# Fitting a minibinder to a Gemmatimonas globin

The surface this binder covered was a patch of helices and adjoining loops on a globin domain-containing protein from Gemmatimonas. It mixed leucine, methionine and tryptophan with polar and charged side chains.

Target sequence: MNLSAERIIRESWATLVPMRALAAQLFYTRLFEIDPSAKLLFDGKPMYVQHEKFLQTIDTLVQMLDYPPQIIEELQALSRRHVGYGVVVAHYETVGAALLWALEQGLGDQWNADVKRAWTELYLFISGVMTRTASTS

Starting binder, 74 residues: SRALRLSLLRFLAAHRRVIRRIERRRGIRISPSERNRILGAMIARVRERNGGDEEKELDFEEAEVEALAEEELQ

Co-folded model of the target and the binder:
């Protein structure tokens, strides 16, 4: 990912942080609208816990944009240790669609082709690493 | 749920209309970061009226959103 895309992601994420609870709600409500069966992966768990994990994951990845090898290492370690990454592997197209939709809604007039391209590239990178790691486990 | 999702979208739309109205009335421009800070504060206050339940649909009037936004800009 180039420096321009990294800056776009950092700036757009910083804009969303003050409304991050709403962003997480938009993501999960859209995810379950697209694929209701994804809800079974979270059944029995409080949604505020899932919202917190979502936000922490994105925030961690944005903080590590300058260090791509370390991002890969973190995602591989997390994939091996957490059931949550099973959701990404099984539903990666749906998760990506829900994420981009939630960003679009939350960013509003700040959402444009460059922002969409940057977040799409980041998500494809993340899902690619997690998918490969799950396959070698 | 669908009801929750639609209420979130209604709230976003109301917030954006209110912000544009305030900007026109005051002749100012509110930065995107400040707009979202105000949004986060307002939704927290509306949700507090519902006992803090994040899974319950938001119940609000646009006039309430405008009053809250004006307070946040003080």
């Amino acid at each position: 990912m180039n420096l321009s895309a990294e800056r776009i992601i950092r700036e757009s994420w910083a804009t969303l942080v003050p409304m991050r609870a709403l962003a997480a709600q938009l993501f999960y409500t859209r995810l379950f609208e697209i694929d209701p069966s994804a809800k079974l992966l979270f059944d029995g768990k409080p949604m505020y816990v899932q919202h917190e994990k979502f936000l922490q994951t994105i925030d961690t990845l944005v903080q590590m944009l300058d260090y791509p090898p370390q991002i890969i290492e973190e995602l591989q370690a997390l994939s091996r240790r957490h059931v949550g990454y099973g959701v990404v592997v099984a539903h990666y197209e749906t998760v990506g669609a829900a994420l981009l939709w939630a960003l679009e809604q939350g960013l509003g007039d700040q959402w444009n082709a460059d922002v969409k391209r940057a977040w799409t590239e980041l998500y494809l990178f993340i899902s690619g690493v997690m998918t490969r790691t799950a396959s070698t486990s | 749920s669908r009801a929750l999702r639609l209420s979130l979208l209604r709230f976003l739309a109301a917030h954006r209309r209110v912000i544009r109205r305030i900007e026109r009335r005051r002749g100012i421009r509110i930065s995107p970061s400040e707009r979202n800070r105000i949004l986060g504060a307002m939704i927290a206050r509306v949700r507090e009226r519902n006992g803090g339940d994040e899974e319950k649909e938001l119940d609000f009037e646009e006039a309430e959103v405008e009053a809250l936004a004006e307070e946040e800009l003080q």

The binder met this patch with its first two helices and a loop. Each candidate below carried one binder substitution, made on the running best and compared with it. All structures and outcomes were computed predictions, with no laboratory measurement behind them.

## Candidate 1: Leu39→Asn

Against the target, the Leu39→Asn variant was predicted to perform worse than the starting design. Leu39, on the binder's second helix, had rested against target Met19 and Leu22. With asparagine, the binder could not be placed reliably. A small polar amide was probably a poor partner for those greasy side chains, and leucine stayed.

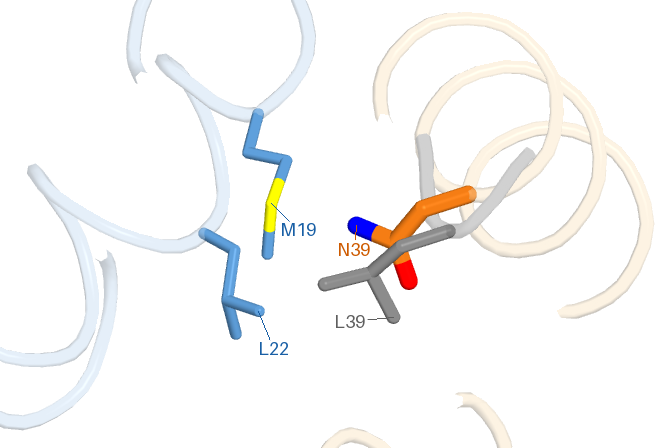
Leu39→Asn beside target Met19 and Leu22, with the old side chain in gray, the new one in orange and target residues in blue. Only one of the repeated predictions is pictured each time, with dashes for its possible hydrogen bonds; a bond that most other predictions lack is treated as absent in the text.

## Candidate 2: Arg16→Gln

Arg16→Gln was expected to weaken the complex, so it was set aside. Arg16, on the first helix, had hydrogen-bonded to the backbone of target Gln105. Glutamine is shorter and uncharged, and the missing charge may have mattered, but the variant's structure was too uncertain to tell.

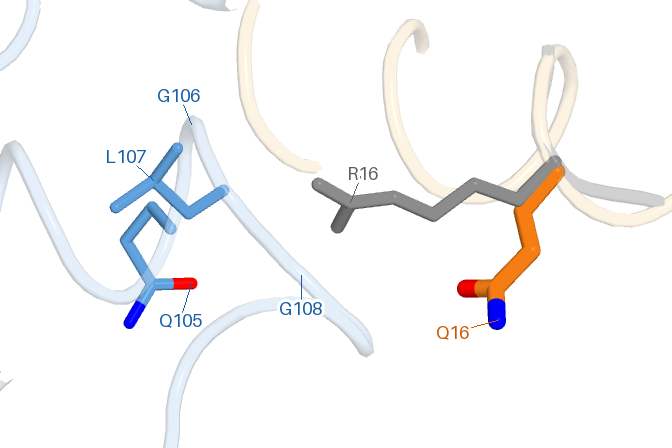
Arg16→Gln, laid onto the earlier design's pose, near target Gln105 through Gly108.

## Candidate 3: Leu12→Ile

Incorporating Leu12→Ile boosted predicted affinity, making this the running best. On the first helix, leucine had touched target Leu22, Leu26 and Gln105, whereas isoleucine touched only the two leucines. Isoleucine is the same size but branches nearer the backbone, a shape that may have suited this nonpolar pair better.

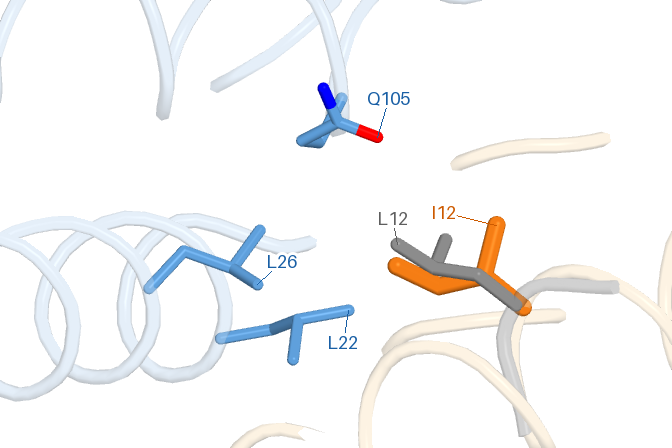
Leu12→Ile with target Leu22, Leu26 and Gln105.

## Candidate 4: Asn36→Phe

Modelling Asn36→Phe suggested far poorer binding, and asparagine stayed. From the second helix, Asn36 had hydrogen-bonded to the backbone of target Thr15 and leaned on target Met19. No dependable arrangement emerged with phenylalanine. Its ring cannot supply that hydrogen bond and may also have been too bulky for the site.

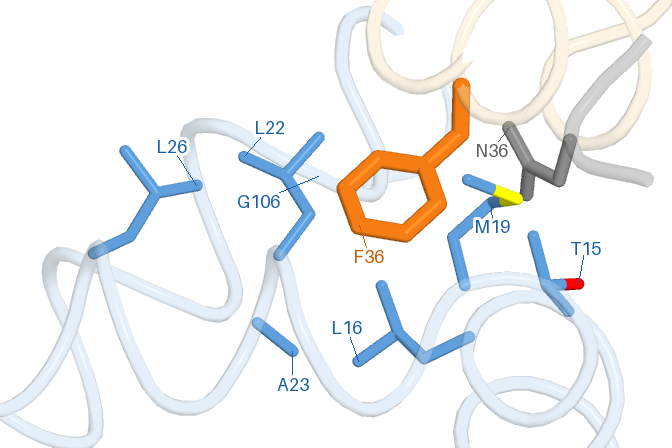
Asn36→Phe among target residues including Thr15, Leu16, Met19 and Gly106.

## Candidate 5: Pro32→Ser

For Pro32→Ser, the computed verdict was a greatly impaired binder. Pro32 had sat against target Gln110, while the serine variant's position on the target was unclear. Proline restricts the backbone and often suits the first turn of a helix, so it may have steadied this end of the second helix. It was retained.

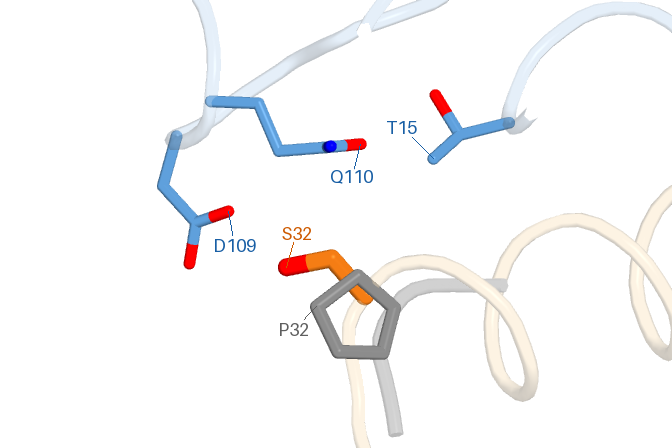
Pro32→Ser near target Thr15, Asp109 and Gln110.

## Candidate 6: Leu39→Val

According to the structural model, Leu39→Val sharply decreased binding, and it was dropped. The variant gave no trustworthy complex to compare with leucine's packing on target Met19 and Leu22. Valine is nonpolar but shorter, so together with the asparagine result, this suggested that the site needed both reach and a hydrocarbon tip.

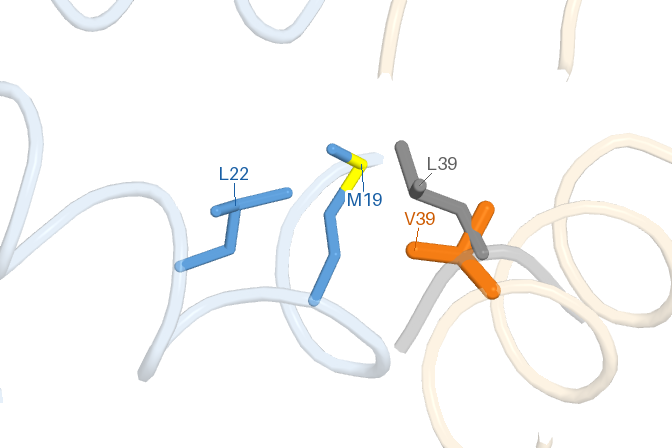
Leu39→Val alongside target Met19 and Leu22.

## Candidate 7: Ser33→Val

The Ser33→Val variant was predicted to perform better than the running best and took its place, with Ile12 carried along. Serine, on the second helix, had only grazed target Thr15 and Pro18, while valine settled against that threonine. Its two methyl groups plausibly offered more packing surface than serine's small hydroxyl.

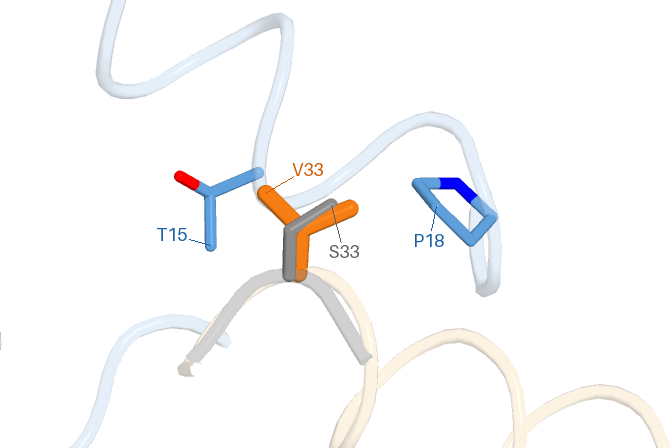
Ser33→Val next to target Thr15 and Pro18.

## Candidate 8: Ile43→Ala

Ile43→Ala was expected to strengthen the complex greatly, and it joined Ile12 and Val33 in the running best. Isoleucine, on the second helix, had pressed against target Leu22, which alanine merely brushed. Elsewhere, binder Asn36 gained a hydrogen bond to the backbone of target Gly106. Removing bulk may have let the helix seat more favorably, trading one local contact for a better overall fit.

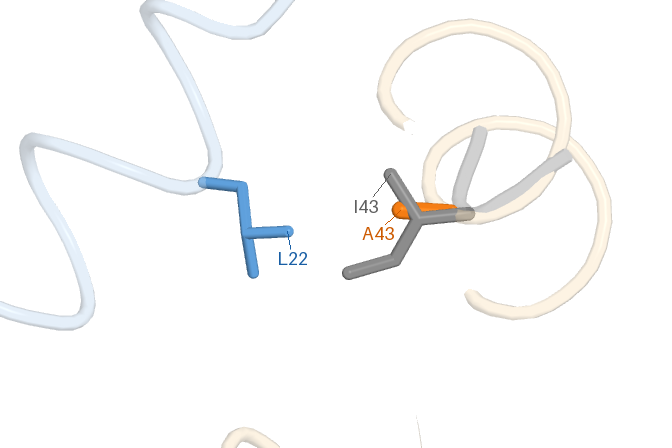
Ile43→Ala opposite target Leu22.

## Candidate 9: Asn36→Arg

Incorporating Asn36→Arg reduced predicted affinity steeply, so it was discarded. Asparagine had hydrogen-bonded to the target backbone at Thr15 and Gly106. Arginine lost the first bond, kept the second and added others to target Gln110 and the backbone of target Leu107. Its packing also spread from target Met19 to Thr15, Leu16 and Leu107. The extra contacts apparently could not replace the fit of a compact amide.

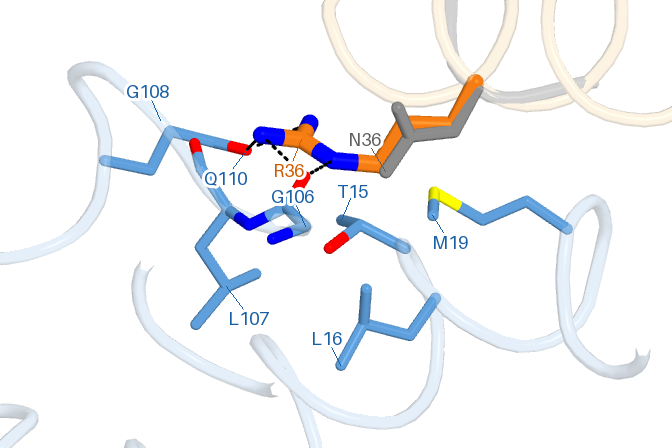
Asn36→Arg amid target residues including Thr15, Met19, Gly106, Leu107 and Gln110.

## Candidate 10: Gly40→Ser

The calculation for Gly40→Ser suggested poorer binding, and glycine stayed. On the second helix, it had made only faint contact with target Pro18 and Met19. Serine added a hydrogen bond to that proline's backbone, and binder Ala43 now met target Leu22. However, binder Leu8 and Ile12 lost their packing on that leucine, and binder Asn36 lost its bond to target Gly106. Even a small side chain here seemed to shift the interface.

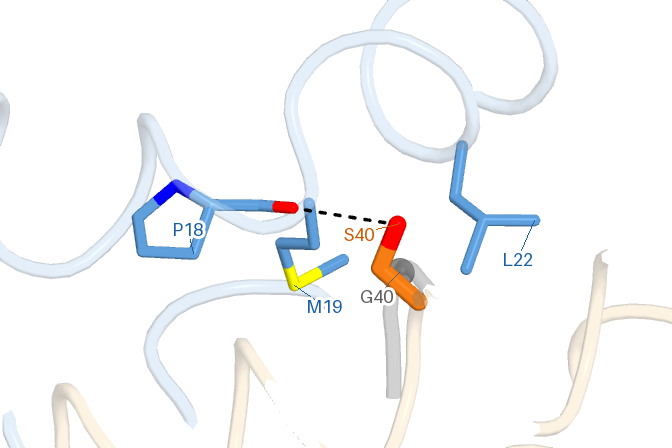
Gly40→Ser with target Pro18, Met19 and Leu22.

## Candidate 11: Glu54→Tyr

The predicted verdict on Glu54→Tyr was a roughly equivalent binder, leaving the running best unchanged. In the binder's loop, both residues used their backbone to hydrogen-bond to target Gln25, and both lay against target Tyr48 and His51. Tyrosine gave up a hydrogen bond to the histidine and added packing on the glutamine, changes that may have cancelled out.

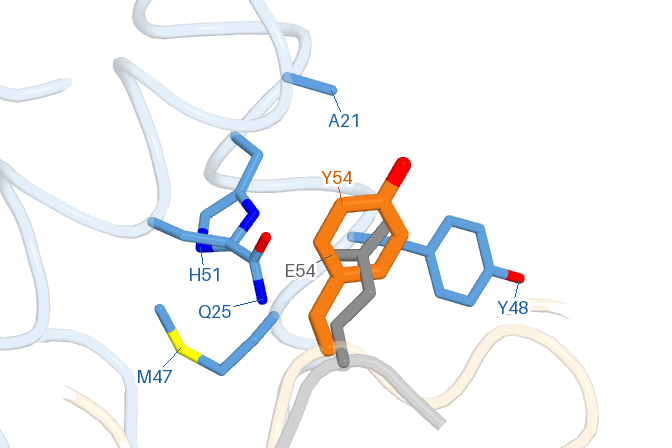
Glu54→Tyr near target Gln25, Met47, Tyr48 and His51.

## Candidate 12: Asn36→Gly

In the model, Asn36→Gly decreased binding by a wide margin and was rejected. Glycine lost the hydrogen bonds to target Thr15 and Gly106 and scarcely reached the surface, while binder Val33 lost its packing on target Thr15. With phenylalanine and arginine also faring badly, the likely requirement was asparagine's combination of size and hydrogen bonding.

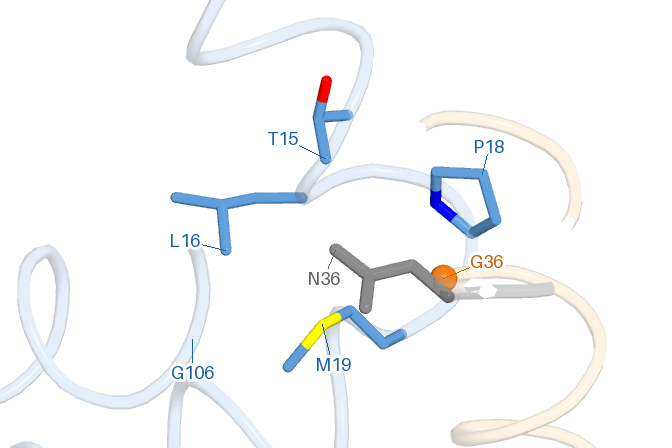
Asn36→Gly with target Thr15, Leu16, Pro18, Met19 and Gly106.

## Candidate 13: Arg37→Lys

The Arg37→Lys variant was predicted to perform on par with the running best, so arginine stayed. On the second helix, arginine had skimmed target Pro18, and lysine made fuller contact with it. Both side chains are long and positive, and the added packing apparently counted for little.

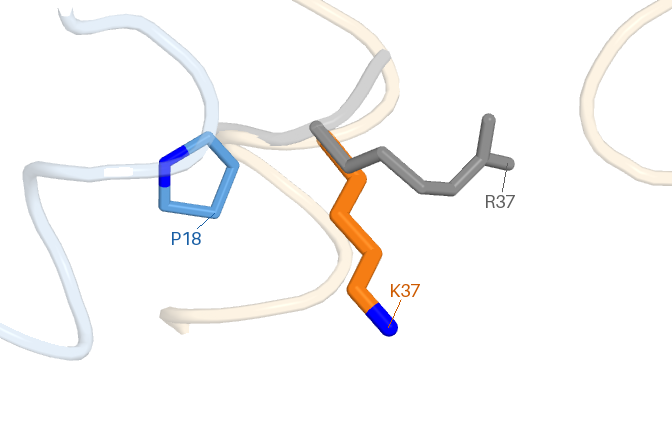
Arg37→Lys beside target Pro18.

## Candidate 14: Arg16→Lys

Arg16→Lys was expected to leave the complex about as strong, and it was not adopted. Lysine lost arginine's hydrogen bond to the backbone of target Gln105 and found no lasting contact, so that bond looked dispensable. Since neutral glutamine had fared worse, positive charge may have been the more useful feature, though no contact showed why.

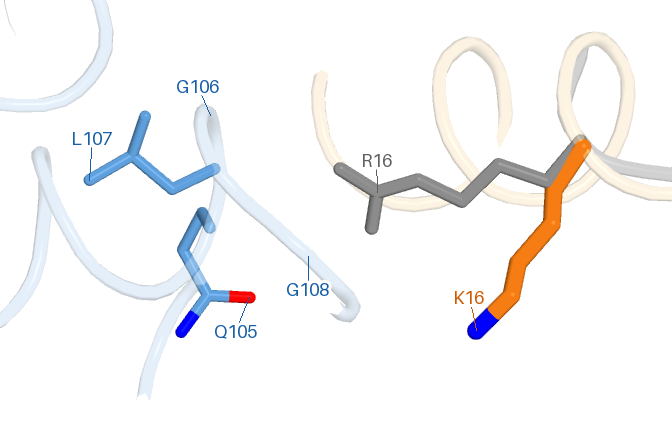
Arg16→Lys near target Gln105 through Gly108.

## Candidate 15: Leu9→Glu

Incorporating Leu9→Glu did not appreciably alter predicted affinity, and leucine stayed. On the first helix, glutamate kept leucine's contact with target Trp101 but not with target Gln105. Binder Leu8 and Ile12 lost target Leu22 while binder Ala43 gained it, and binder Leu8 replaced Arg5 against target Thr29. Binder Glu55 also formed a salt bridge with target Lys39. These gains and losses may have balanced.

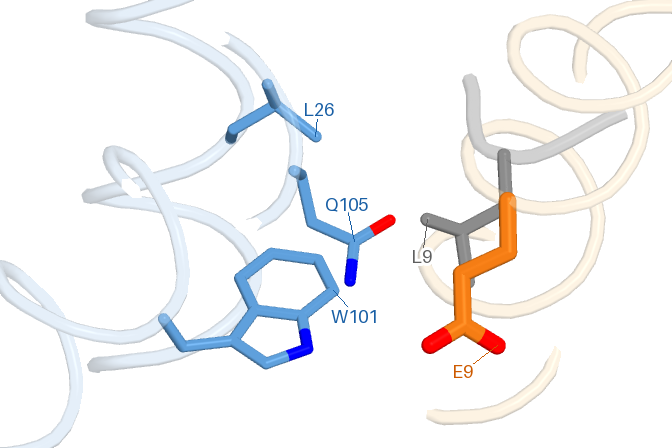
Leu9→Glu with target Leu26, Trp101 and Gln105.

## Candidate 16: Glu54→Asp

Modelling Glu54→Asp suggested essentially unchanged binding, so glutamate remained. The shorter aspartate kept the backbone hydrogen bond to target Gln25 and still touched target His51, but it lost the hydrogen bond to that histidine and the contact with target Tyr48. As with tyrosine, the preserved contacts seemed to be enough.

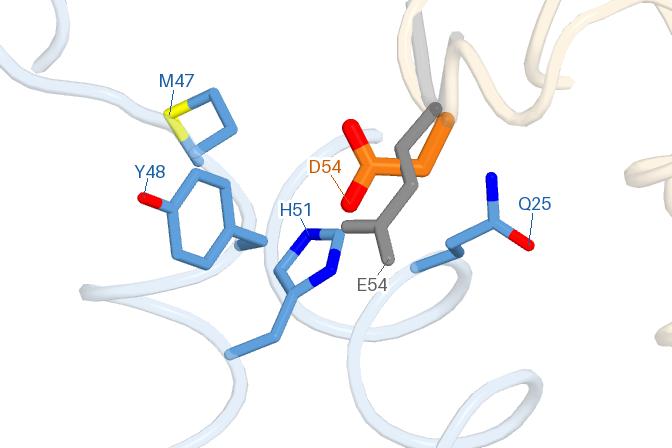
Glu54→Asp alongside target Gln25, Met47, Tyr48 and His51.

## The final design

The best design overall was candidate 8, which combined Leu12→Ile, Ser33→Val and Ile43→Ala. It ranked far above the start in the predictions, and its interface was modelled with confidence.

Final sequence: SRALRLSLLRFIAAHRRVIRRIERRRGIRISPVERNRILGAMAARVRERNGGDEEKELDFEEAEVEALAEEELQ

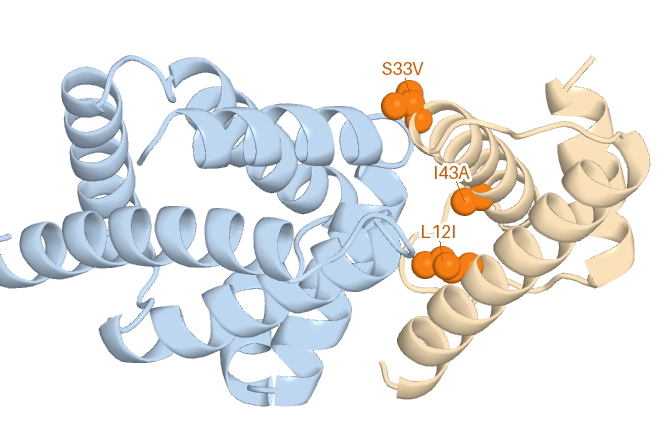
The whole final complex, with the target in pale blue, the binder in pale orange and the substituted Ile12, Val33 and Ala43 side chains as orange spheres.

## What this target wants from a binder

The predictions favored a nonpolar center, with binder Leu8 and Ile12 on target Leu22 and Leu26, and binder Leu39 on target Met19 and Leu22. Along the binder's second helix, they favored proline at 32, valine at 33, and an asparagine at 36 that bridged the target backbone at Thr15 and Gly106. Very small residues did best nearby, with glycine at 40 and alanine at 43.

Other binder positions were more forgiving. Position 9 accepted glutamate, 54 accepted tyrosine or aspartate, and 16 and 37 took either arginine or lysine. Salt bridges joined binder Arg5 to target Glu33 and binder Arg35 to target Asp109, though no candidate tested their worth.

The predictions argued against replacing binder Pro32 or Asn36, putting a shorter or polar residue at 39, removing the charge at 16, or adding bulk at 40 or 43. On this surface, they seemed to favor side chains that let both helices sit well over those that simply added contacts.